The target is a RelE/ParE family toxin from a type II toxin-antitoxin system of Polynucleobacter.

Target sequence: MTTWTVHTLNTTVNDELEALPVDIRSKFVRVSGLLEQFGPQNVGMPHIGSLGDKFWEIRVSGQDGIARGIYIYSSGKKIIVLHVFIKKTQKTPPAALQMATRRAKQAKLI

Starting binder, an antibody Fv: VH: QVQLVQSGAEVKKPGASVKVSCKASGYTFTLYQHHWVRQAPGQGLEWMGYIYAAFGIIKYNEKFKGKATMTSDTSASTAYMELSSLRSDDTAVYYCARNRIFTRILDYWGQGTTVTVSS VL: DIVMTQSPSTLSASVGDRVTITCKASQSIRFYLAWYQQKPGKAPKLLISDATVLKSGVPSRFSGSGSGTEFTLTISSLQPDDFATYFCQQHQSVPVTFGQGTKLEIK

The site on the toxin combines a strand (T5 to T8), the loop after it, helical surfaces around N14 and V29, and further strand residues such as S74 and K78. Target residues have no prefix, while H: and L: mark the antibody's heavy and light chains, each numbered sequentially. All structures and binding effects here are computed, and only experiments could confirm them.

## Mutant 1: L:R30→Y

L:R30, in CDR-L1, forms a hydrogen bond with S74. What happens with tyrosine in its place?

Prediction: The mutant scores below the starting design, and arginine stays. The model cannot place this binder reliably, so its contacts are unknown. A rigid ring may lack arginine's flexible reach to polar partners.

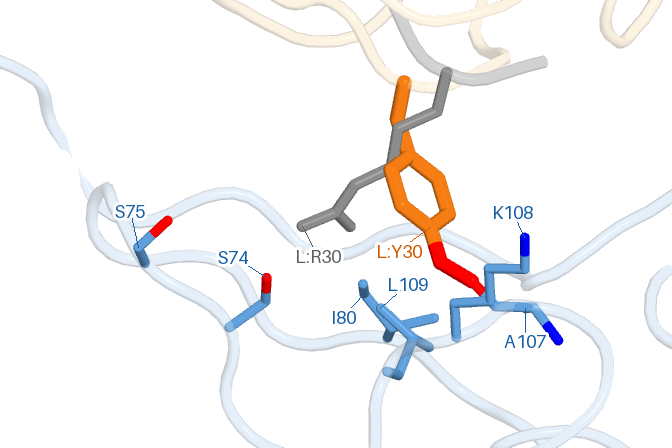
L:R30→Y is shown near S74, A107 and L109, with the old side chain gray, the new one orange and target residues blue. In every panel, a dashed line is a polar contact in that particular model; the text follows the consensus of the predictions, so the two can differ.

## Mutant 2: H:K59→Y

H:K59, in CDR-H2, only grazes T3. How does an aromatic side chain fare here?

Prediction: The result is essentially level, so lysine stays. No dependable structure emerges, but a position with so little contact may have little influence.

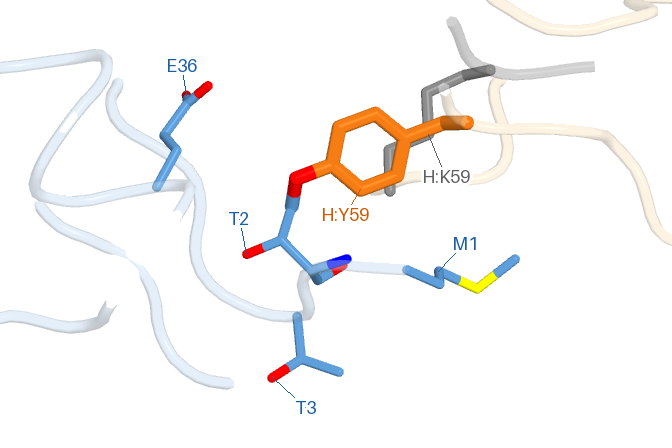
H:K59→Y is shown with target residues M1, T2, T3 and E36.

## Mutant 3: H:F55→W

H:F55, in CDR-H2, rests against R30 and G33 on a target helix. What does the larger ring of tryptophan do?

Prediction: The predicted effect is negative, and the replacement is dropped. The binding geometry is uncertain. Glycine probably leaves a shallow patch on the helix that fits a phenyl ring better than a bulkier indole.

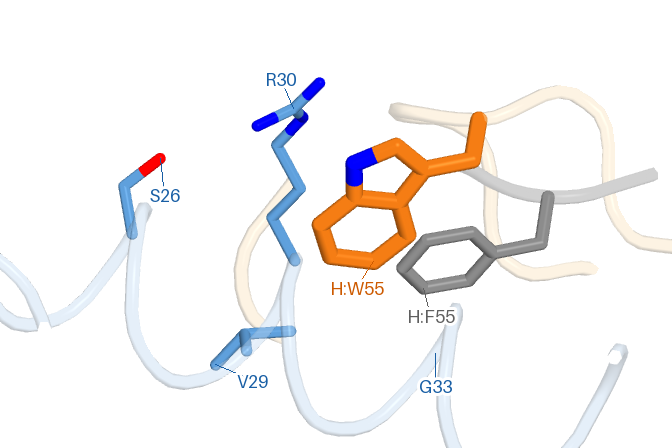
H:F55→W appears beside S26, V29, R30 and G33.

## Mutant 4: L:Y32→H

L:Y32, in CDR-L1, lightly brushes H7, T8, L9 and I80. How does histidine compare?

Prediction: Histidine comes out behind in the prediction, so tyrosine remains. The mutant has no trustworthy placement, and tyrosine's faint contacts do not explain the loss.

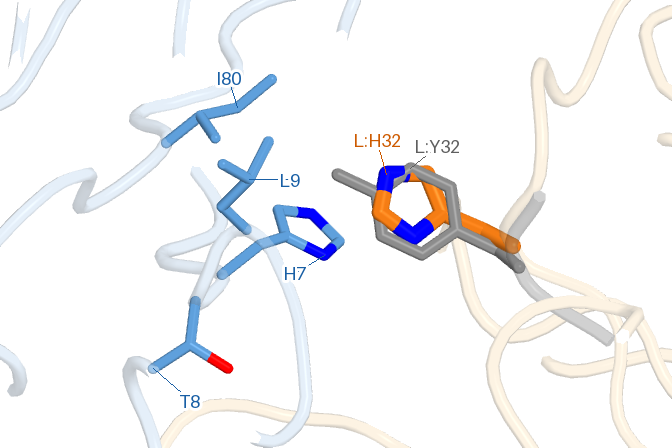
L:Y32→H is drawn with H7, T8, L9 and I80.

## Mutant 5: H:F55→H

What if H:F55, lying against R30 and G33, becomes the smaller, more polar histidine?

Prediction: This is a predicted loss, and phenylalanine is retained. The new contacts cannot be assigned. Together with tryptophan, the result suggests that this patch prefers a nonpolar ring of phenylalanine's size.

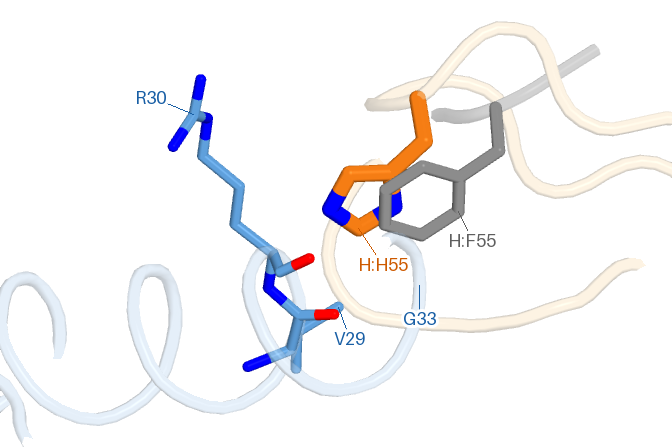
H:F55→H appears beside V29, R30 and G33.

## Mutant 6: L:V53→L

L:V53, in CDR-L2, sits against T11. What follows from lengthening it to leucine?

Prediction: The mutant is less likely to bind, by the model, and valine stays. Its position on the target is unclear. Compact valine may fit better at T11, where L:D50 also makes hydrogen bonds.

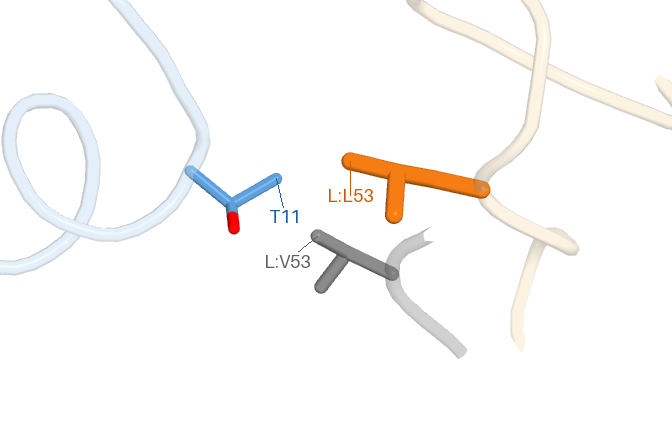
L:V53→L is shown next to T11.

## Mutant 7: L:F31→Y

L:F31, in CDR-L1, leans on the target's loop residue L9. Does adding a hydroxyl to the ring matter?

Prediction: Tyrosine scores below phenylalanine and is set aside. No reliable complex shows why, though burying a hydroxyl near leucine without a hydrogen-bond partner could be costly.

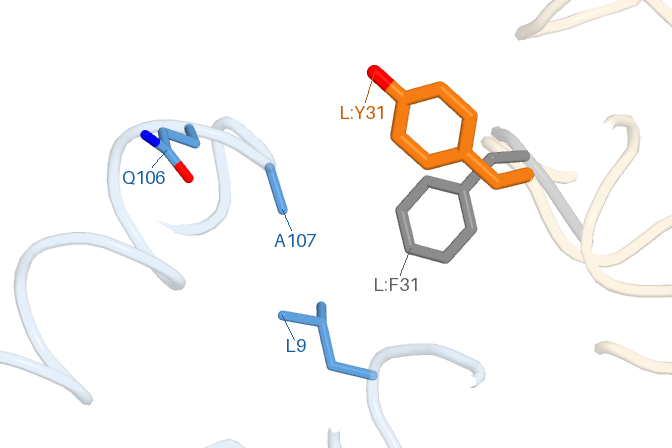
L:F31→Y is drawn with L9, Q106 and A107.

## Mutant 8: H:I101→W

H:I101, in CDR-H3, makes a backbone hydrogen bond to N14 and touches L17, R25 and V29. How does tryptophan fare among these helical residues?

Prediction: The predicted effect is negative, leaving the starting sequence as the best design so far. The model settles on no clear arrangement. The indole may be too large for this space.

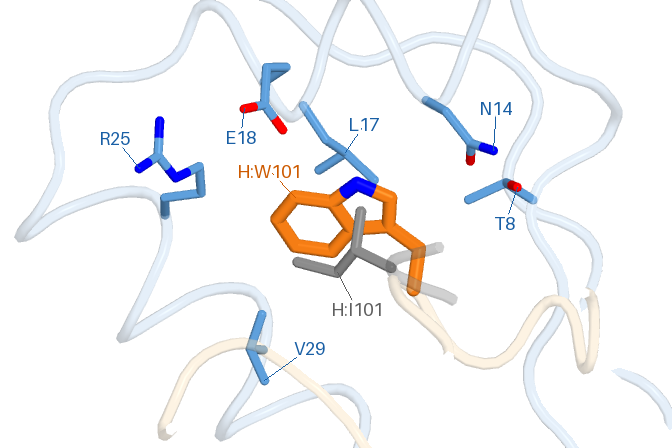
H:I101→W appears among T8, N14, L17, E18, R25 and V29.

## Mutant 9: L:Q92→Y

L:Q92, in CDR-L3, lies against K78. What comes of trading its amide for a tyrosine ring?

Prediction: This is a predicted gain, and the mutant becomes the best design so far. L:Y92 keeps the packing and adds a backbone hydrogen bond to K78, while the framework residue L:S49 loses its bond to T11. The ring plausibly offers a broad surface for lysine's long carbon chain, which together with the new bond may outweigh that loss.

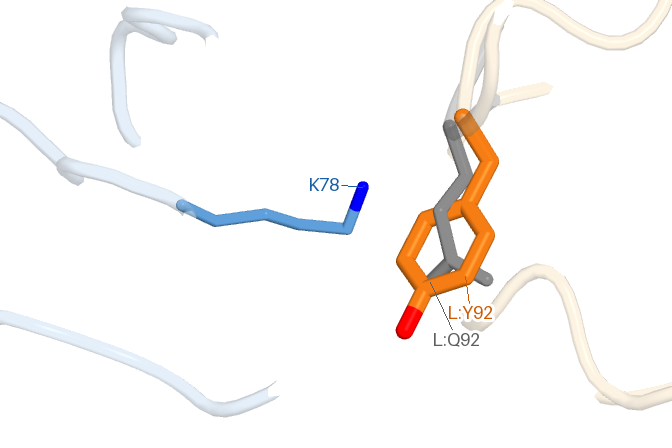
L:Q92→Y is shown next to K78.

## Mutant 10: L:S93→Y

The neighbouring L:S93 scarcely reaches K78. What does a second tyrosine in CDR-L3 do?

Prediction: The mutant comes out ahead in the prediction and is carried forward. L:Y93 now presses against K78, probably because its ring spans a gap that serine cannot.

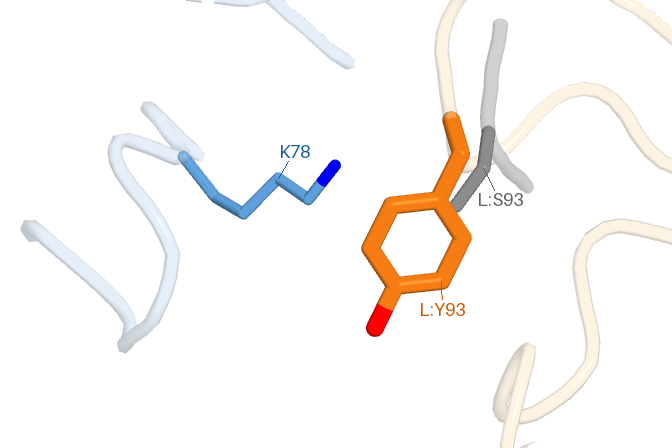
L:S93→Y is drawn with K78.

## Mutant 11: H:T103→S

H:T103, in CDR-H3, makes only glancing contact with T8 and N14. Does removing its methyl group matter?

Prediction: The two designs score about the same, and threonine stays. H:S103 just brushes V6. Elsewhere, H:F55 gains a backbone hydrogen bond to Q37 but leaves V29, H:R104 gains contact with T5, and L:D50 loses its bond to the T11 backbone. These shifts may cancel out.

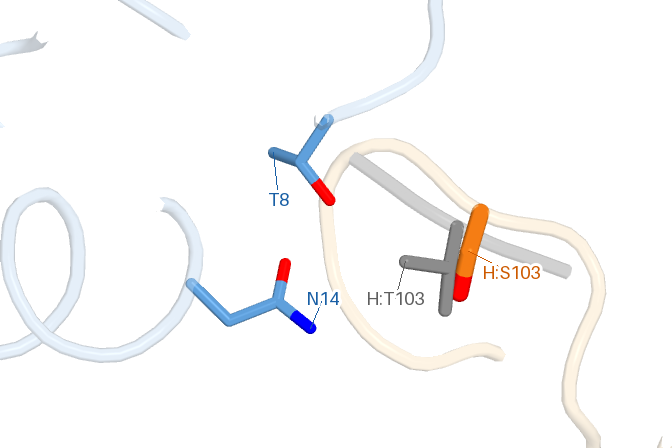
H:T103→S appears beside T8 and N14.

## Mutant 12: H:F102→L

H:F102, in CDR-H3, sits between target strands and helices, touching V6, T8, L17, F28, V29, S32 and V81. How does the smaller leucine compare?

Prediction: The mutant is more likely to bind, by the model, and leucine is kept. H:L102 retains these contacts except V29 and V81. It also restores two hydrogen bonds seen in the starting design: its own backbone bonds to that of T8, and L:S49 bonds to T11. A smaller hydrophobic side chain may let the loop sit better against the strand.

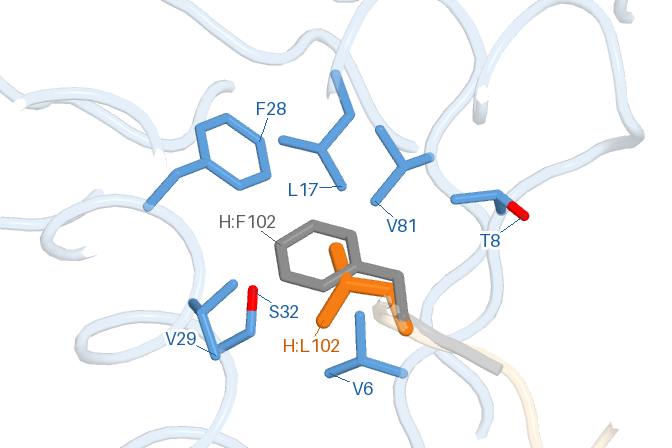
H:F102→L is shown among V6, T8, L17, F28, V29, S32 and V81.

## Mutant 13: H:I101→P

H:I101 now touches L17, E18, R25 and V29, and has its backbone hydrogen bond to N14. What happens with proline here?

Prediction: The predicted effect is positive, and proline joins the best design so far. H:P101 keeps the N14 bond but gives up isoleucine's packing, while H:L102 picks up V29. Proline may hold the loop in a favorable shape. Given the tryptophan result, shape seems to matter more than bulk here.

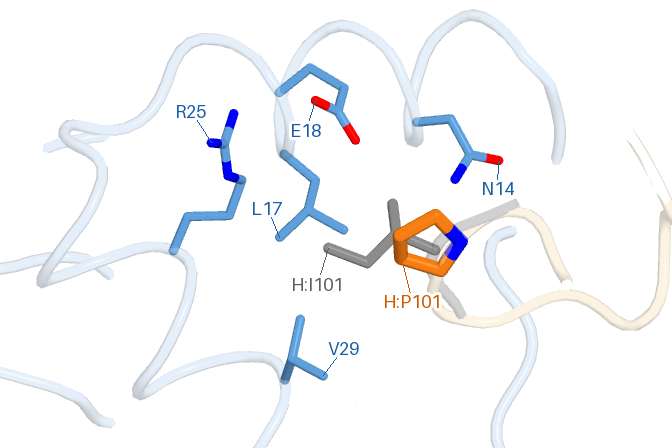
H:I101→P is drawn with N14, L17, E18, R25 and V29.

## Mutant 14: H:T103→S

H:T103 still only skims T8 and N14, but now follows proline and leucine. How does serine fare in this setting?

Prediction: This time it scores below the best design so far, and threonine remains. H:S103 grazes V6 and H:F55 gains contact with L34. However, H:P101 loses its bond to N14, H:I57 leaves E36, and H:K59 leaves T3. The altered loop may depend more on threonine's branching for its shape than the earlier loop does.

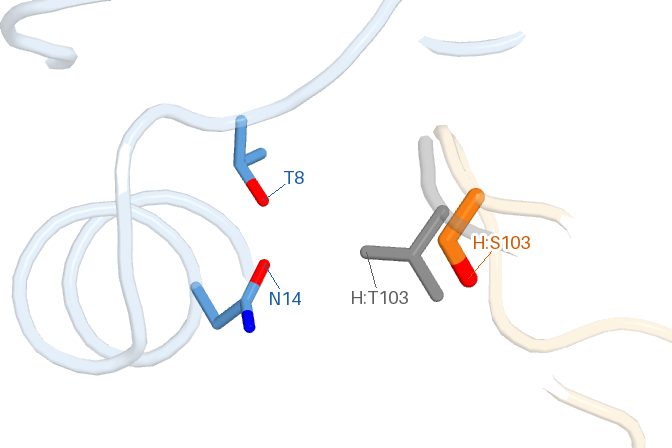
H:T103→S is shown with T8 and N14.

## Mutant 15: H:R104→W

H:R104, in CDR-H3, lies against T5 and forms a salt bridge with E36. What does tryptophan do in its place?

Prediction: The predicted loss is large, and arginine stays. H:W104 still touches T5 but cannot form the salt bridge. Nearby, H:F55 loses its backbone bond to Q37, and H:I57 and H:K59 lose contact with E36 and T3, respectively. The charge pair probably helps secure this side of the interface, though tryptophan's bulk may also disturb it.

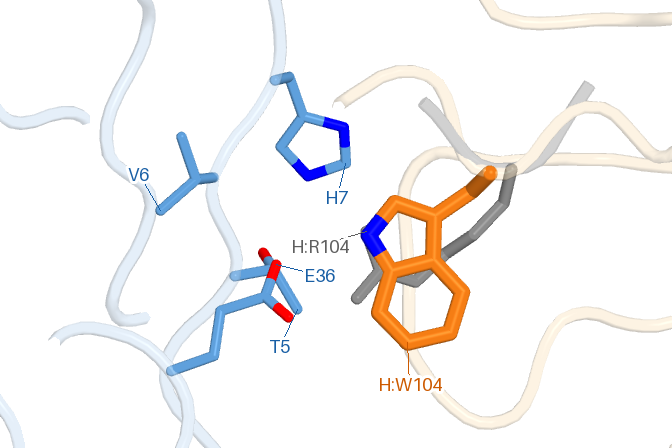
H:R104→W appears beside T5, V6, H7 and E36.

## Mutant 16: L:Y32→N

L:Y32 now rests on H7 and forms a hydrogen bond with the T8 backbone. What follows from shortening it to asparagine?

Prediction: The predicted effect is roughly neutral, so tyrosine is retained. L:N32 makes no lasting target contact, while H:K59 gains a hydrogen bond to T3, which may compensate. The contacts do not explain why asparagine is tolerated here when histidine is unfavorable in the starting design.

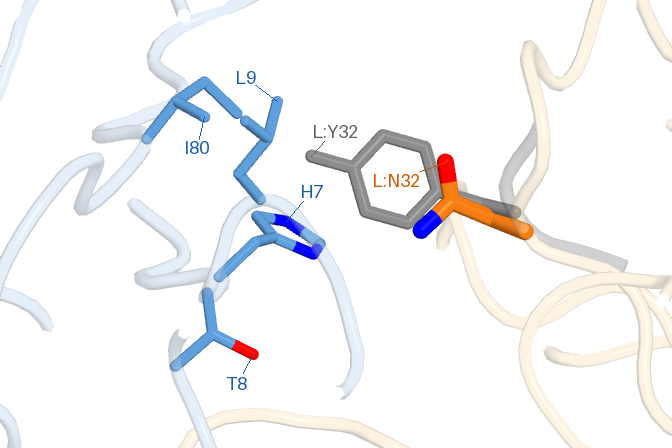
L:Y32→N is drawn with H7, T8, L9 and I80.

## The resulting design

The best design overall is mutant 13, which carries L:Q92→Y, L:S93→Y, H:F102→L and H:I101→P. It comes out far ahead of the start in the prediction, and its interface is modelled with confidence.

Final sequence: VH: QVQLVQSGAEVKKPGASVKVSCKASGYTFTLYQHHWVRQAPGQGLEWMGYIYAAFGIIKYNEKFKGKATMTSDTSASTAYMELSSLRSDDTAVYYCARNRPLTRILDYWGQGTTVTVSS VL: DIVMTQSPSTLSASVGDRVTITCKASQSIRFYLAWYQQKPGKAPKLLISDATVLKSGVPSRFSGSGSGTEFTLTISSLQPDDFATYFCQQHYYVPVTFGQGTKLEIK

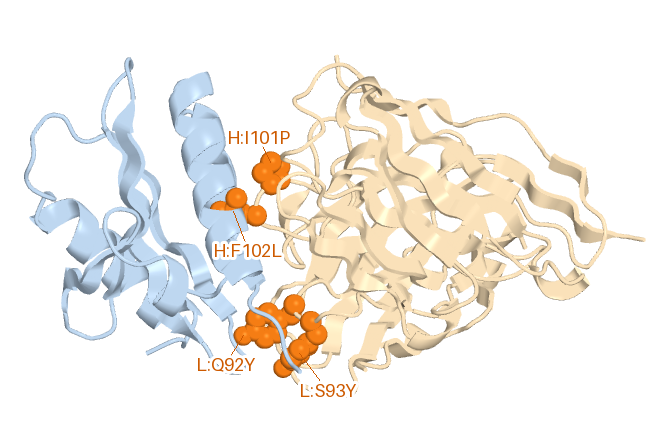
The whole final complex is shown with the target pale blue, the binder pale orange and the side chains that differ from the start as orange spheres.

## What this target wants

The predictions favor an interface centred on CDR-H3. Leucine at H:102 fills the largely hydrophobic space between strand and helices while its backbone pairs with T8. Around it, they favor proline at H:101 bonded to N14, threonine at H:103, and arginine at H:104 paired with E36. In CDR-H2, phenylalanine at H:55 suits the helix at R30 and G33.

On the light chain, the model prefers tyrosines at L:92 and L:93 against K78, arginine at L:30, phenylalanine at L:31, and compact valine at L:53 beside the hydrogen bonds from L:D50 to T11.

The predictions argue against tryptophan at H:55, H:101 and especially H:104, against histidine at H:55 or L:32, and against serine at H:103 once its neighbours are proline and leucine. Added aromatic bulk is favored beside K78, whereas the middle of the site does better in the model with smaller side chains that preserve backbone hydrogen bonds.